A nanobody against a Pseudomonas DUF3077 protein

The target, a DUF3077 domain-containing protein from Pseudomonas: MNNDSPFIATVALEYPAPPAVQTILDSLGQVERGALAKRLNYLAKGHGDNSADFDWGVCVGYADMLFLTGRIDSYKQEALAKHAKELRSSR

The starting nanobody, numbered sequentially along its chain: QVQLQESGGGLVQAGGSLRLSCAVSGSISSFREVGWYRQAPGKQREFVASILNNGRTSYRDSVKGRFTISRDNAKNTVYLQMNSLKPEDTAVYYCNAVGKYPLVFYDSDRYWGQGTQVTVSS

Computed backbone of the complex, before any changes:
């Protein structure tokens, strides 16, 4: 693990995720992994005045951009979106 | 209308090989991704392999090293070379194509073939 990104790079996923979502996280650099983990954590537990729909939309936006930039295939895009929807529904 | 036609399925003994083809109507460059899923009786459809228009490939862990996905742009065809086949690879294999700009909420840019049966006997 590289320690050059002191805050966002240290963020770990706080809630269980399906294997496909873990694979996405493991495939990202430290900063990108921390950013995605942070957004999934916010969706799961809430953050400030954000609605659940807002947090859900941000996670879906991450999934879309990872797919559009060729970082993940559409199977992983859909797996991340499904997980985000499940977290949204639990909140 | 987008059409995907799978071929190359059949019956093969364990350890054997098959090559599946997915012919895509129109230009294959119209799609960001083409891939393969499979479904065995009584099970959910599962991801097998994909190839993106930038050449990046992805595989289900259980087929890595045995299956190879490839694309021939001139023939508008995607292939799945399946080596070292096992009885658990028995399934209907479906071609799947994804347009250039799919958002999670818009299924209209995702297309499926009718499937081709692969049966691996022991």
């Amino acid at each position: 693990m590289n320690n050059d990104s002191p805050f966002i790079a240290t963020v770990a996923l706080e809630y269980p995720a399906p294997p496909a979502v873990q694979t996405i996280l493991d495939s990202l650099g430290q900063v990108e992994r921390g950013a995605l983990a942070k957004r999934l954590n916010y969706l799961a537990k809430g953050h400030g005045d954000n609605s659940a729909d807002f947090d859900w939309g941000v996670c879906v936006g991450y999934a879309d951009m990872l797919f559009l930039t060729g970082r993940i295939d559409s199977y992983k895009q859909e797996a991340l979106a499904k997980h985000a929807k499940e977290l949204r529904s639990s909140r | 209308q987008v059409q995907l036609q799978e071929s190359g399925g059949g019956l093969v003994q364990a350890g054997g090989s098959l090559r599946l083809s997915c012919a895509v109507s129109g230009s294959i460059s119209s799609f960001r991704e083409v891939g393969w899923y499979r479904q065995a009786p009584g099970k959910q459809r599962e991801f097998v392999a994909s190839i993106l228009n930038n050449g990046r490939t992805s595989y289900r862990d259980s087929v890595k090293g045995r299956f190879t996905i490839s694309r021939d742009n001139a023939k508008n065809t995607v292939y799945l070379q399946m080596n070292s086949l096992k009885p658990e690879d028995t399934a209907v294999y479906y071609c799947n194509a994804v347009g250039k700009y799919p958002l999670v909420f818009y299924d209209s840019d995702r297309y499926w073939g009718q499937g081709t049966q692969v049966t691996v006997s022991s």

The site spans two target helices and the Gly70–Asp73 loop between them. One helix carries Asp64, Phe67 and Leu68, the other Ser74, Gln77 and Glu78. All structures and effects here are computed predictions, not measurements. Each mutant is compared with the parent, the best design up to that point.

Arg32→Gln changes CDR1 of the starting design, which has no reliable pose from which to read contacts. Predicted affinity improves, and this mutant becomes the parent. Gln32 lies against target Phe67 and hydrogen-bonds to the backbone of Phe67 and Leu68. A neutral amide probably suits this helix end better than a long, charged side chain.

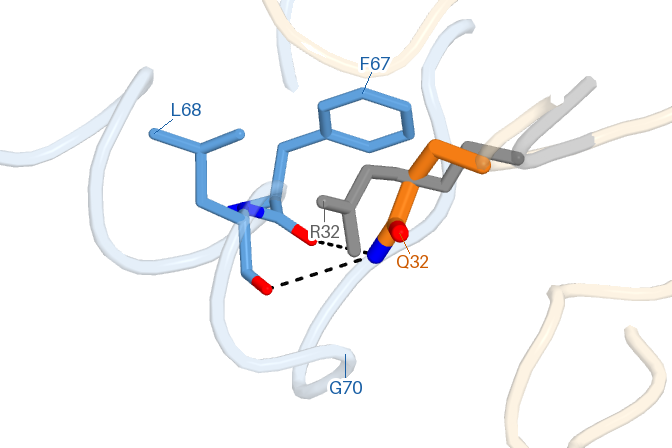
Arg32→Gln near target Phe67, Leu68 and Gly70, with the old side chain gray, the new one orange and target residues blue. Each close-up shows one of several predicted models, with close polar atoms joined by dashes; the text goes by what most predictions agree on, which may be fewer bonds.

Arg56→Ile replaces a CDR2 residue that hydrogen-bonds to the backbone of target Arg71, close to that residue's like charge. The mutant is predicted to bind less favorably than the parent. Ile56 only grazes target Gly70. Any relief from repulsion seems outweighed by placing a nonpolar group beside a polar loop.

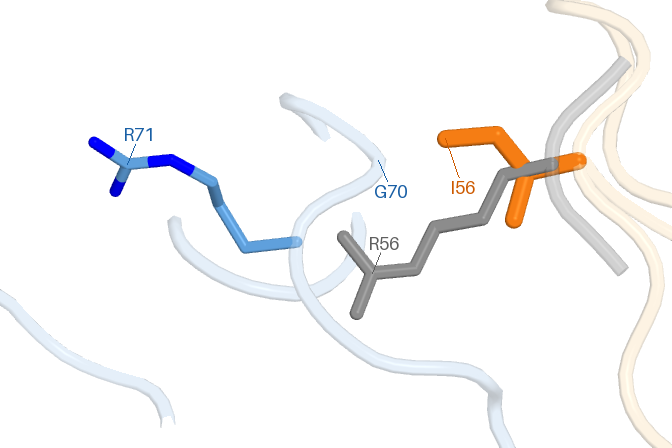
Arg56→Ile near target Gly70 and Arg71.

Arg56→Lys + Phe105→Gly + Arg110→Lys alters the same arginine and two CDR3 residues, of which Phe105 rests on target Trp56 and Arg110 pairs with Glu78. Together they make no real difference to predicted binding, and the parent stays. The lysines preserve the backbone bond and the salt bridge, while Gly105 has no lasting contact. The ring may be dispensable, although offsetting effects are possible.

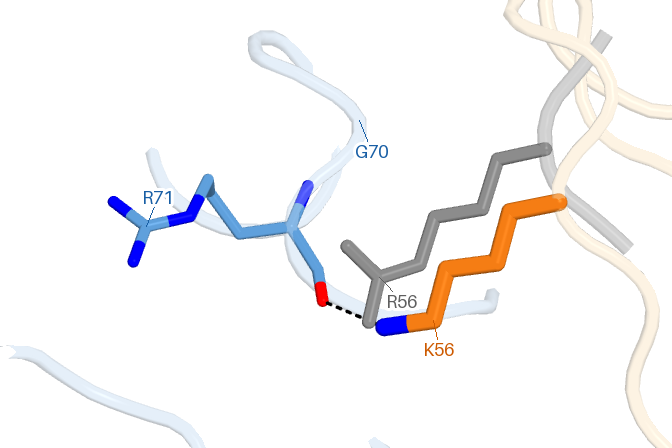
Arg56→Lys near target Gly70 and Arg71.

Ser50→Tyr enlarges a CDR2 residue that just reaches target Asp73. Predicted affinity falls sharply. The mutant has no reliable pose, perhaps because there is too little room here for a ring.

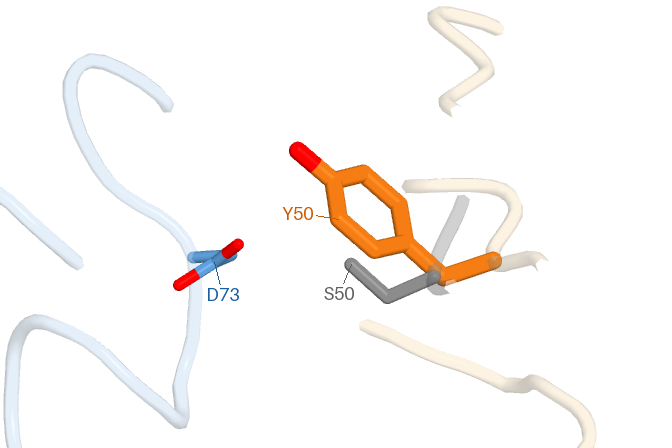
Ser50→Tyr near target Asp73.

Pro102→Tyr replaces a CDR3 residue lying against target Phe67 and Leu68. The modelled complex is far more favorable, and the mutant becomes the parent. Tyr102 contacts Phe67 and Gln77 and hydrogen-bonds to Glu78, apparently bridging the helices with its ring and hydroxyl. Elsewhere, nanobody Asn54 gains a hydrogen bond to the target Gly70 backbone, and Arg110 gains one to Ser74.

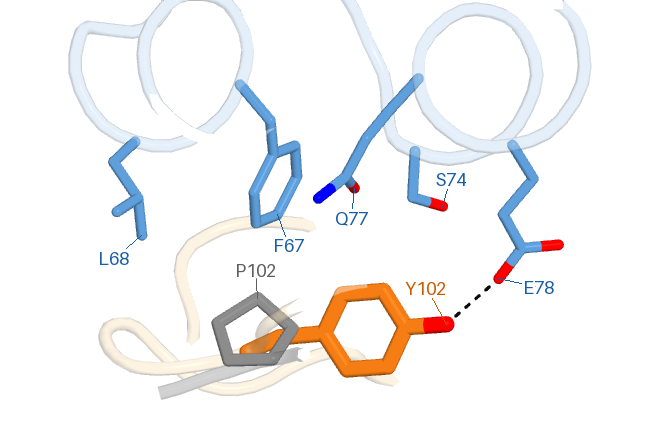
Pro102→Tyr among target Phe67, Leu68, Ser74, Gln77 and Glu78.

Tyr101→Met changes the neighboring CDR3 residue, which brushes target Leu68. Predicted binding is about the same, and the mutation is not kept. Met101 has no steady contact, suggesting that the tyrosine adds little to the interface.

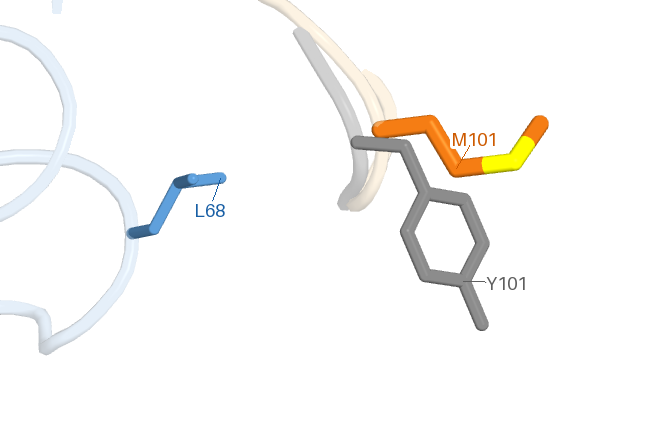
Tyr101→Met near target Leu68.

Val98→Thr + Tyr102→Gly + Phe105→Val changes CDR3 at the valine against target Phe67, the bridging tyrosine, and a ring now touching Trp56, Val60 and Ala81. Computed affinity is greatly diminished. Thr98 still meets Phe67, Gly102 offers only a backbone bond to Gln77, and Val105 skims Val60 and Asp64. Loss of the tyrosine is a plausible cause, but the mutations are not separated.

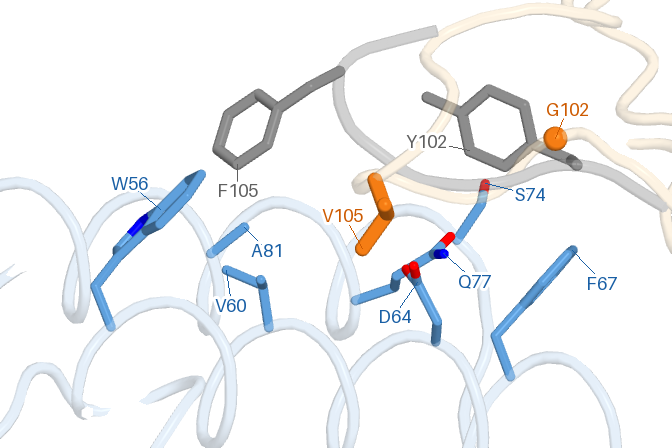
Tyr102→Gly and Phe105→Val with target Trp56, Val60, Asp64, Phe67, Gln77 and Ala81.

Asn54→Trp replaces the CDR2 amide bonded to the backbone of target Gly70. The mutant is expected to bind less favorably than the parent. Trp54 settles against target Thr69, a contact that apparently does not repay the lost hydrogen bond.

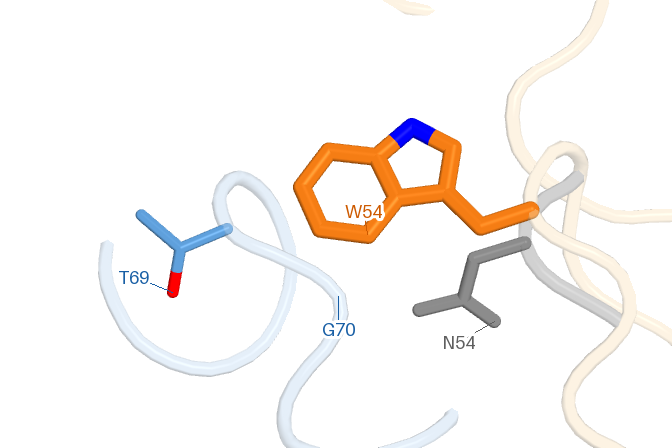
Asn54→Trp near target Thr69 and Gly70.

Val98→Phe enlarges the CDR3 residue against target Phe67. It makes predicted binding much weaker. Phe98 touches Phe67 and Ser74, but nanobody Tyr102 loses its contacts with Phe67, Gln77 and Glu78. The two rings probably compete for the same space.

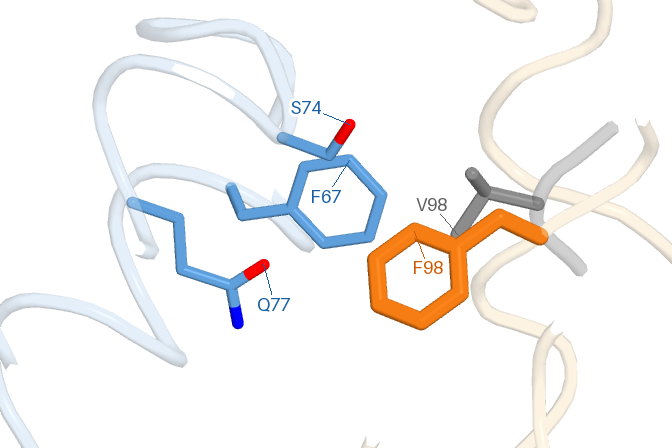
Val98→Phe near target Phe67, Ser74 and Gln77.

Leu52→Gln + Ser58→Pro + Arg110→Ser affects both CDR2 and CDR3. Leu52 covers target Gly70 and Asp73, Ser58 hydrogen-bonds to Asp73, and Arg110 engages Ser74 and Glu78. Predicted affinity drops steeply. No dependable pose emerges, and with nonpolar contact, hydrogen bonding and a salt bridge all at stake, no single mutation can be blamed.

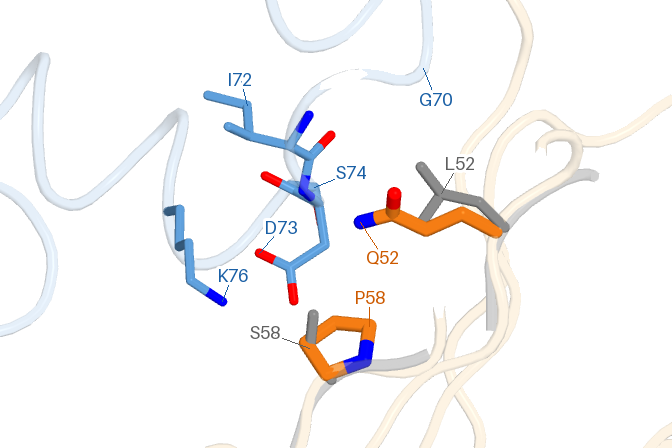
Leu52→Gln and Ser58→Pro, laid onto the parent's pose, near target Gly70, Ile72, Asp73 and Lys76.

Leu52→His changes only the leucine over target Gly70 and Asp73. In simulations of the complex, the mutant is predicted to bind far less favorably. His52 keeps the Gly70 contact and bonds to the Phe67 backbone, but nanobody Gln32 and Asn54 lose their backbone bonds to Phe67 and Gly70. The polar ring seems to gain its own bond at its neighbors' expense.

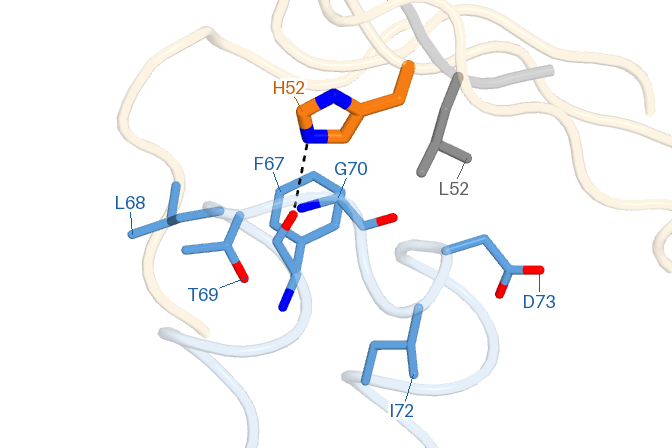
Leu52→His near target Phe67, Gly70 and Asp73.

Arg56→Gln replaces an arginine that, in this parent, only skirts target Gly70 and Arg71. Predicted binding is essentially unchanged, so the arginine stays. Gln56 lightly touches those residues and Ile72. Set beside the isoleucine and lysine mutants, this suggests that polarity matters more here than charge.

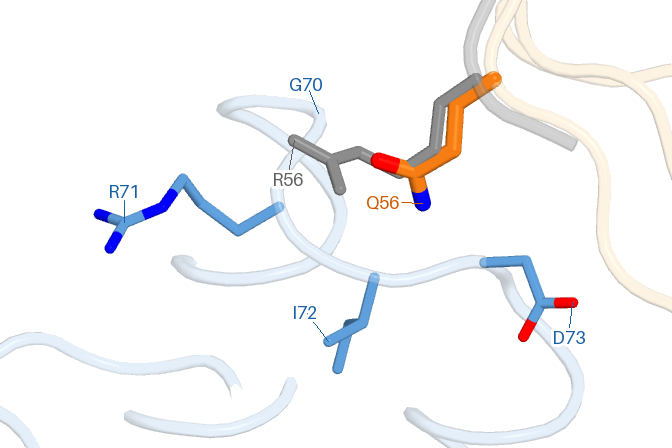
Arg56→Gln beside the target loop from Gly70 to Asp73.

Ser50→Arg puts a positive charge at the serine bordering target Asp73. Computed affinity is far below the parent's. Despite the prospect of a salt bridge, the model finds no convincing pose. As with tyrosine, bulk is the likely obstacle.

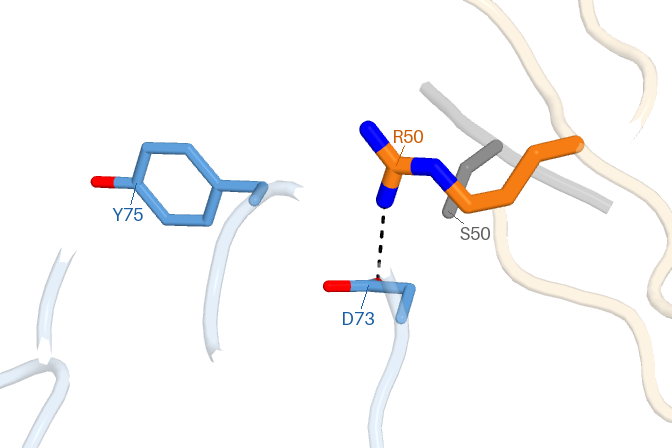
Ser50→Arg near target Asp73 and Tyr75.

Tyr102→Leu replaces the side chain that meets target Phe67, Gln77 and Glu78. The mutant is predicted to bind less favorably than the parent. Leu102 still touches Phe67 and bonds to Gln77 through its backbone, but the Glu78 hydrogen bond is gone. Nonpolar bulk appears to do only part of the tyrosine's job.

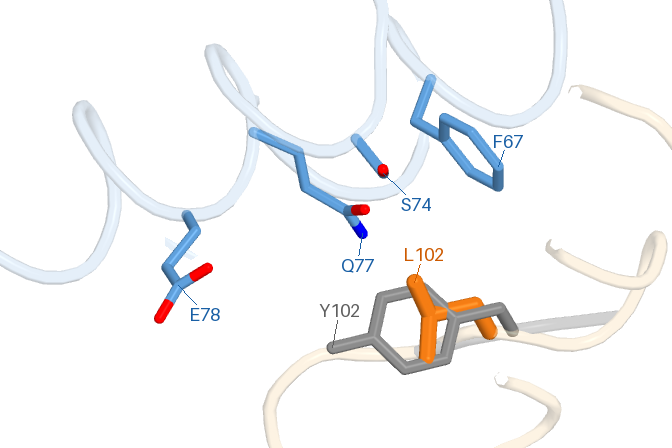
Tyr102→Leu among target Phe67, Ser74, Gln77 and Glu78.

Glu33→Leu removes a CDR1 carboxylate that lies against target Phe67 and the like-charged Asp73 and hydrogen-bonds to the backbone and side chain of Ser74. It makes predicted binding much weaker. The pose becomes uncertain, suggesting that the bonds to Ser74 are worth more than the repulsion costs.

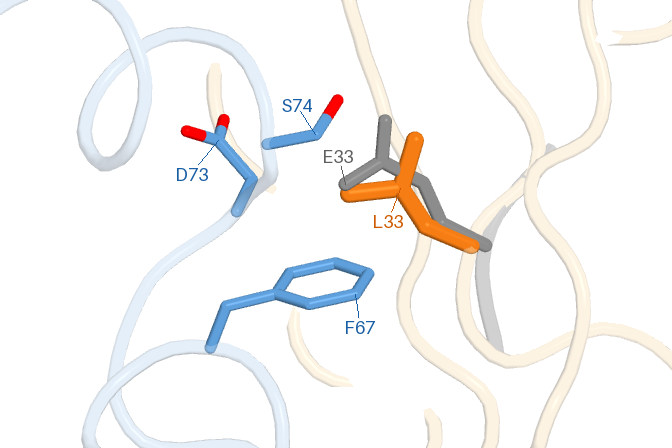
Glu33→Leu, laid onto the parent's pose, near target Phe67, Asp73 and Ser74.

Tyr102→Phe + Leu103→Tyr + Val104→Lys rewrites a stretch of CDR3. Next to the bridging tyrosine, Leu103 contacts target Asp64, while Val104 bonds to Asp64 through its backbone and touches Gln77, Glu78 and Ala81. Predicted affinity declines. Phe102 now meets Asp64, Tyr103 meets Gln77, and Lys104 has no stable partner. The loop seems to rearrange, which obscures each mutation's share.

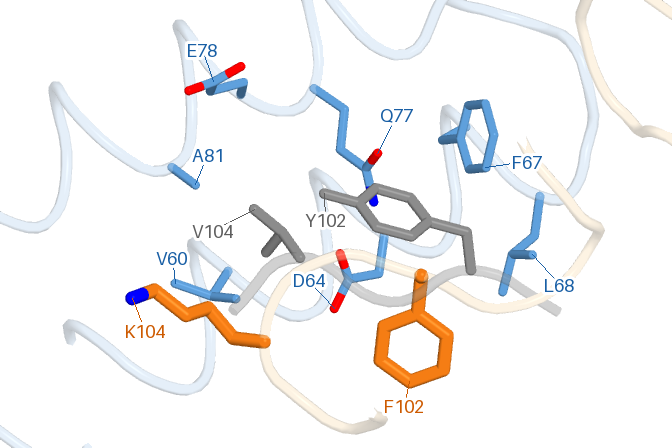
Tyr102→Phe and Val104→Lys with target Asp64, Phe67, Gln77, Glu78 and Ala81.

Glu33→Phe substitutes a ring for the carboxylate bonded to target Ser74. The mutant is expected to bind far less favorably than the parent. It too lacks a credible pose. Like leucine, phenylalanine cannot replace the hydrogen bonds, which probably explains both results.

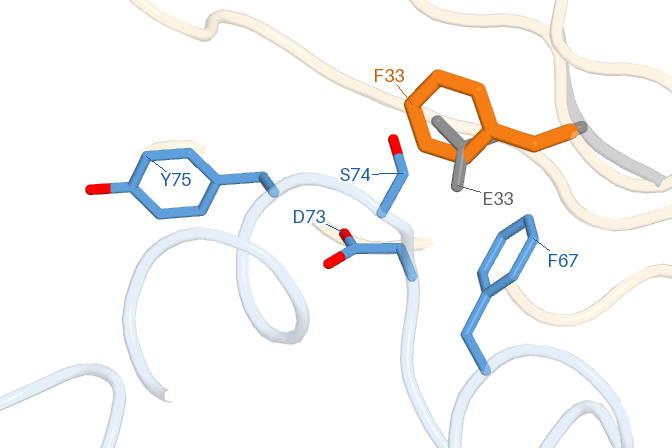
Glu33→Phe, laid onto the parent's pose, near target Phe67, Asp73, Ser74 and Tyr75.

Val34→Leu + Phe105→Gly + Arg110→Lys combines a CDR1 position that has no steady target contact with the ring on target Trp56, Val60 and Ala81 and the arginine at Ser74 and Glu78. Predicted binding is stronger, and all three mutations are kept. Leu34 and Gly105 make no lasting contact, Lys110 retains the salt bridge, and Tyr102 now also lies against target Ser74 and Glu78. The contacts do not clearly explain the gain. The two CDR3 mutations appeared earlier without benefit, but in a different parent and combination, so Leu34 cannot be given the credit.

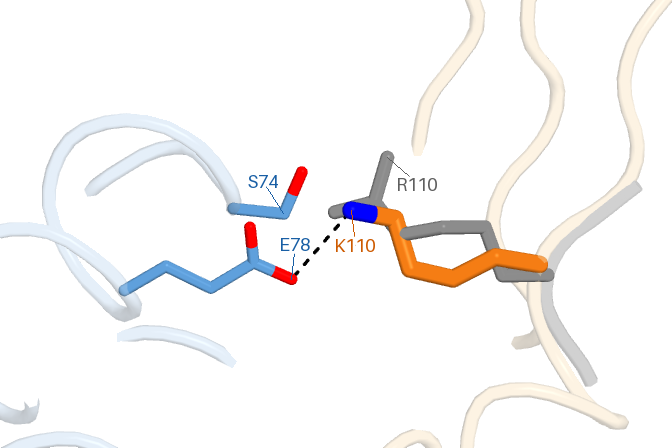
Arg110→Lys near target Ser74 and Glu78.

This mutant is the best design overall, with a confidently modelled interface and far better predicted binding than the start. It carries Arg32→Gln + Val34→Leu + Pro102→Tyr + Phe105→Gly + Arg110→Lys.

Its sequence: QVQLQESGGGLVQAGGSLRLSCAVSGSISSFQELGWYRQAPGKQREFVASILNNGRTSYRDSVKGRFTISRDNAKNTVYLQMNSLKPEDTAVYYCNAVGKYYLVGYDSDKYWGQGTQVTVSS

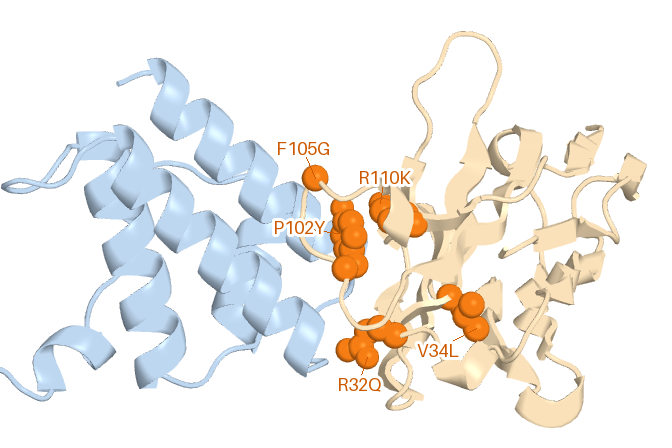
The final complex, with the target pale blue, the nanobody pale orange and the side chains that differ from the start as orange spheres.

The predictions favor a binder that covers target Phe67 and meets the polar groups around it. On the nanobody, this means tyrosine at 102 to reach from Phe67 to Glu78, with a compact valine at 98 leaving it room. Glutamine at 32 and asparagine at 54 bond to the target backbone at Phe67, Leu68 and Gly70, and glutamate at 33 holds Ser74. Near target Asp73, the models prefer a small serine at 50 and leucine at 52. Leu103 and Val104 extend the contact to Asp64 and Ala81, and a positive residue at 110 pairs with Glu78, though these positions are not tested singly.

Nanobody positions 101 and 105 look more tolerant, as does 56 provided it stays polar. The predictions disfavor bulk at 50, 54 or 98, histidine at 52, nonpolar replacements at 33 or 56, and the loss of Tyr102.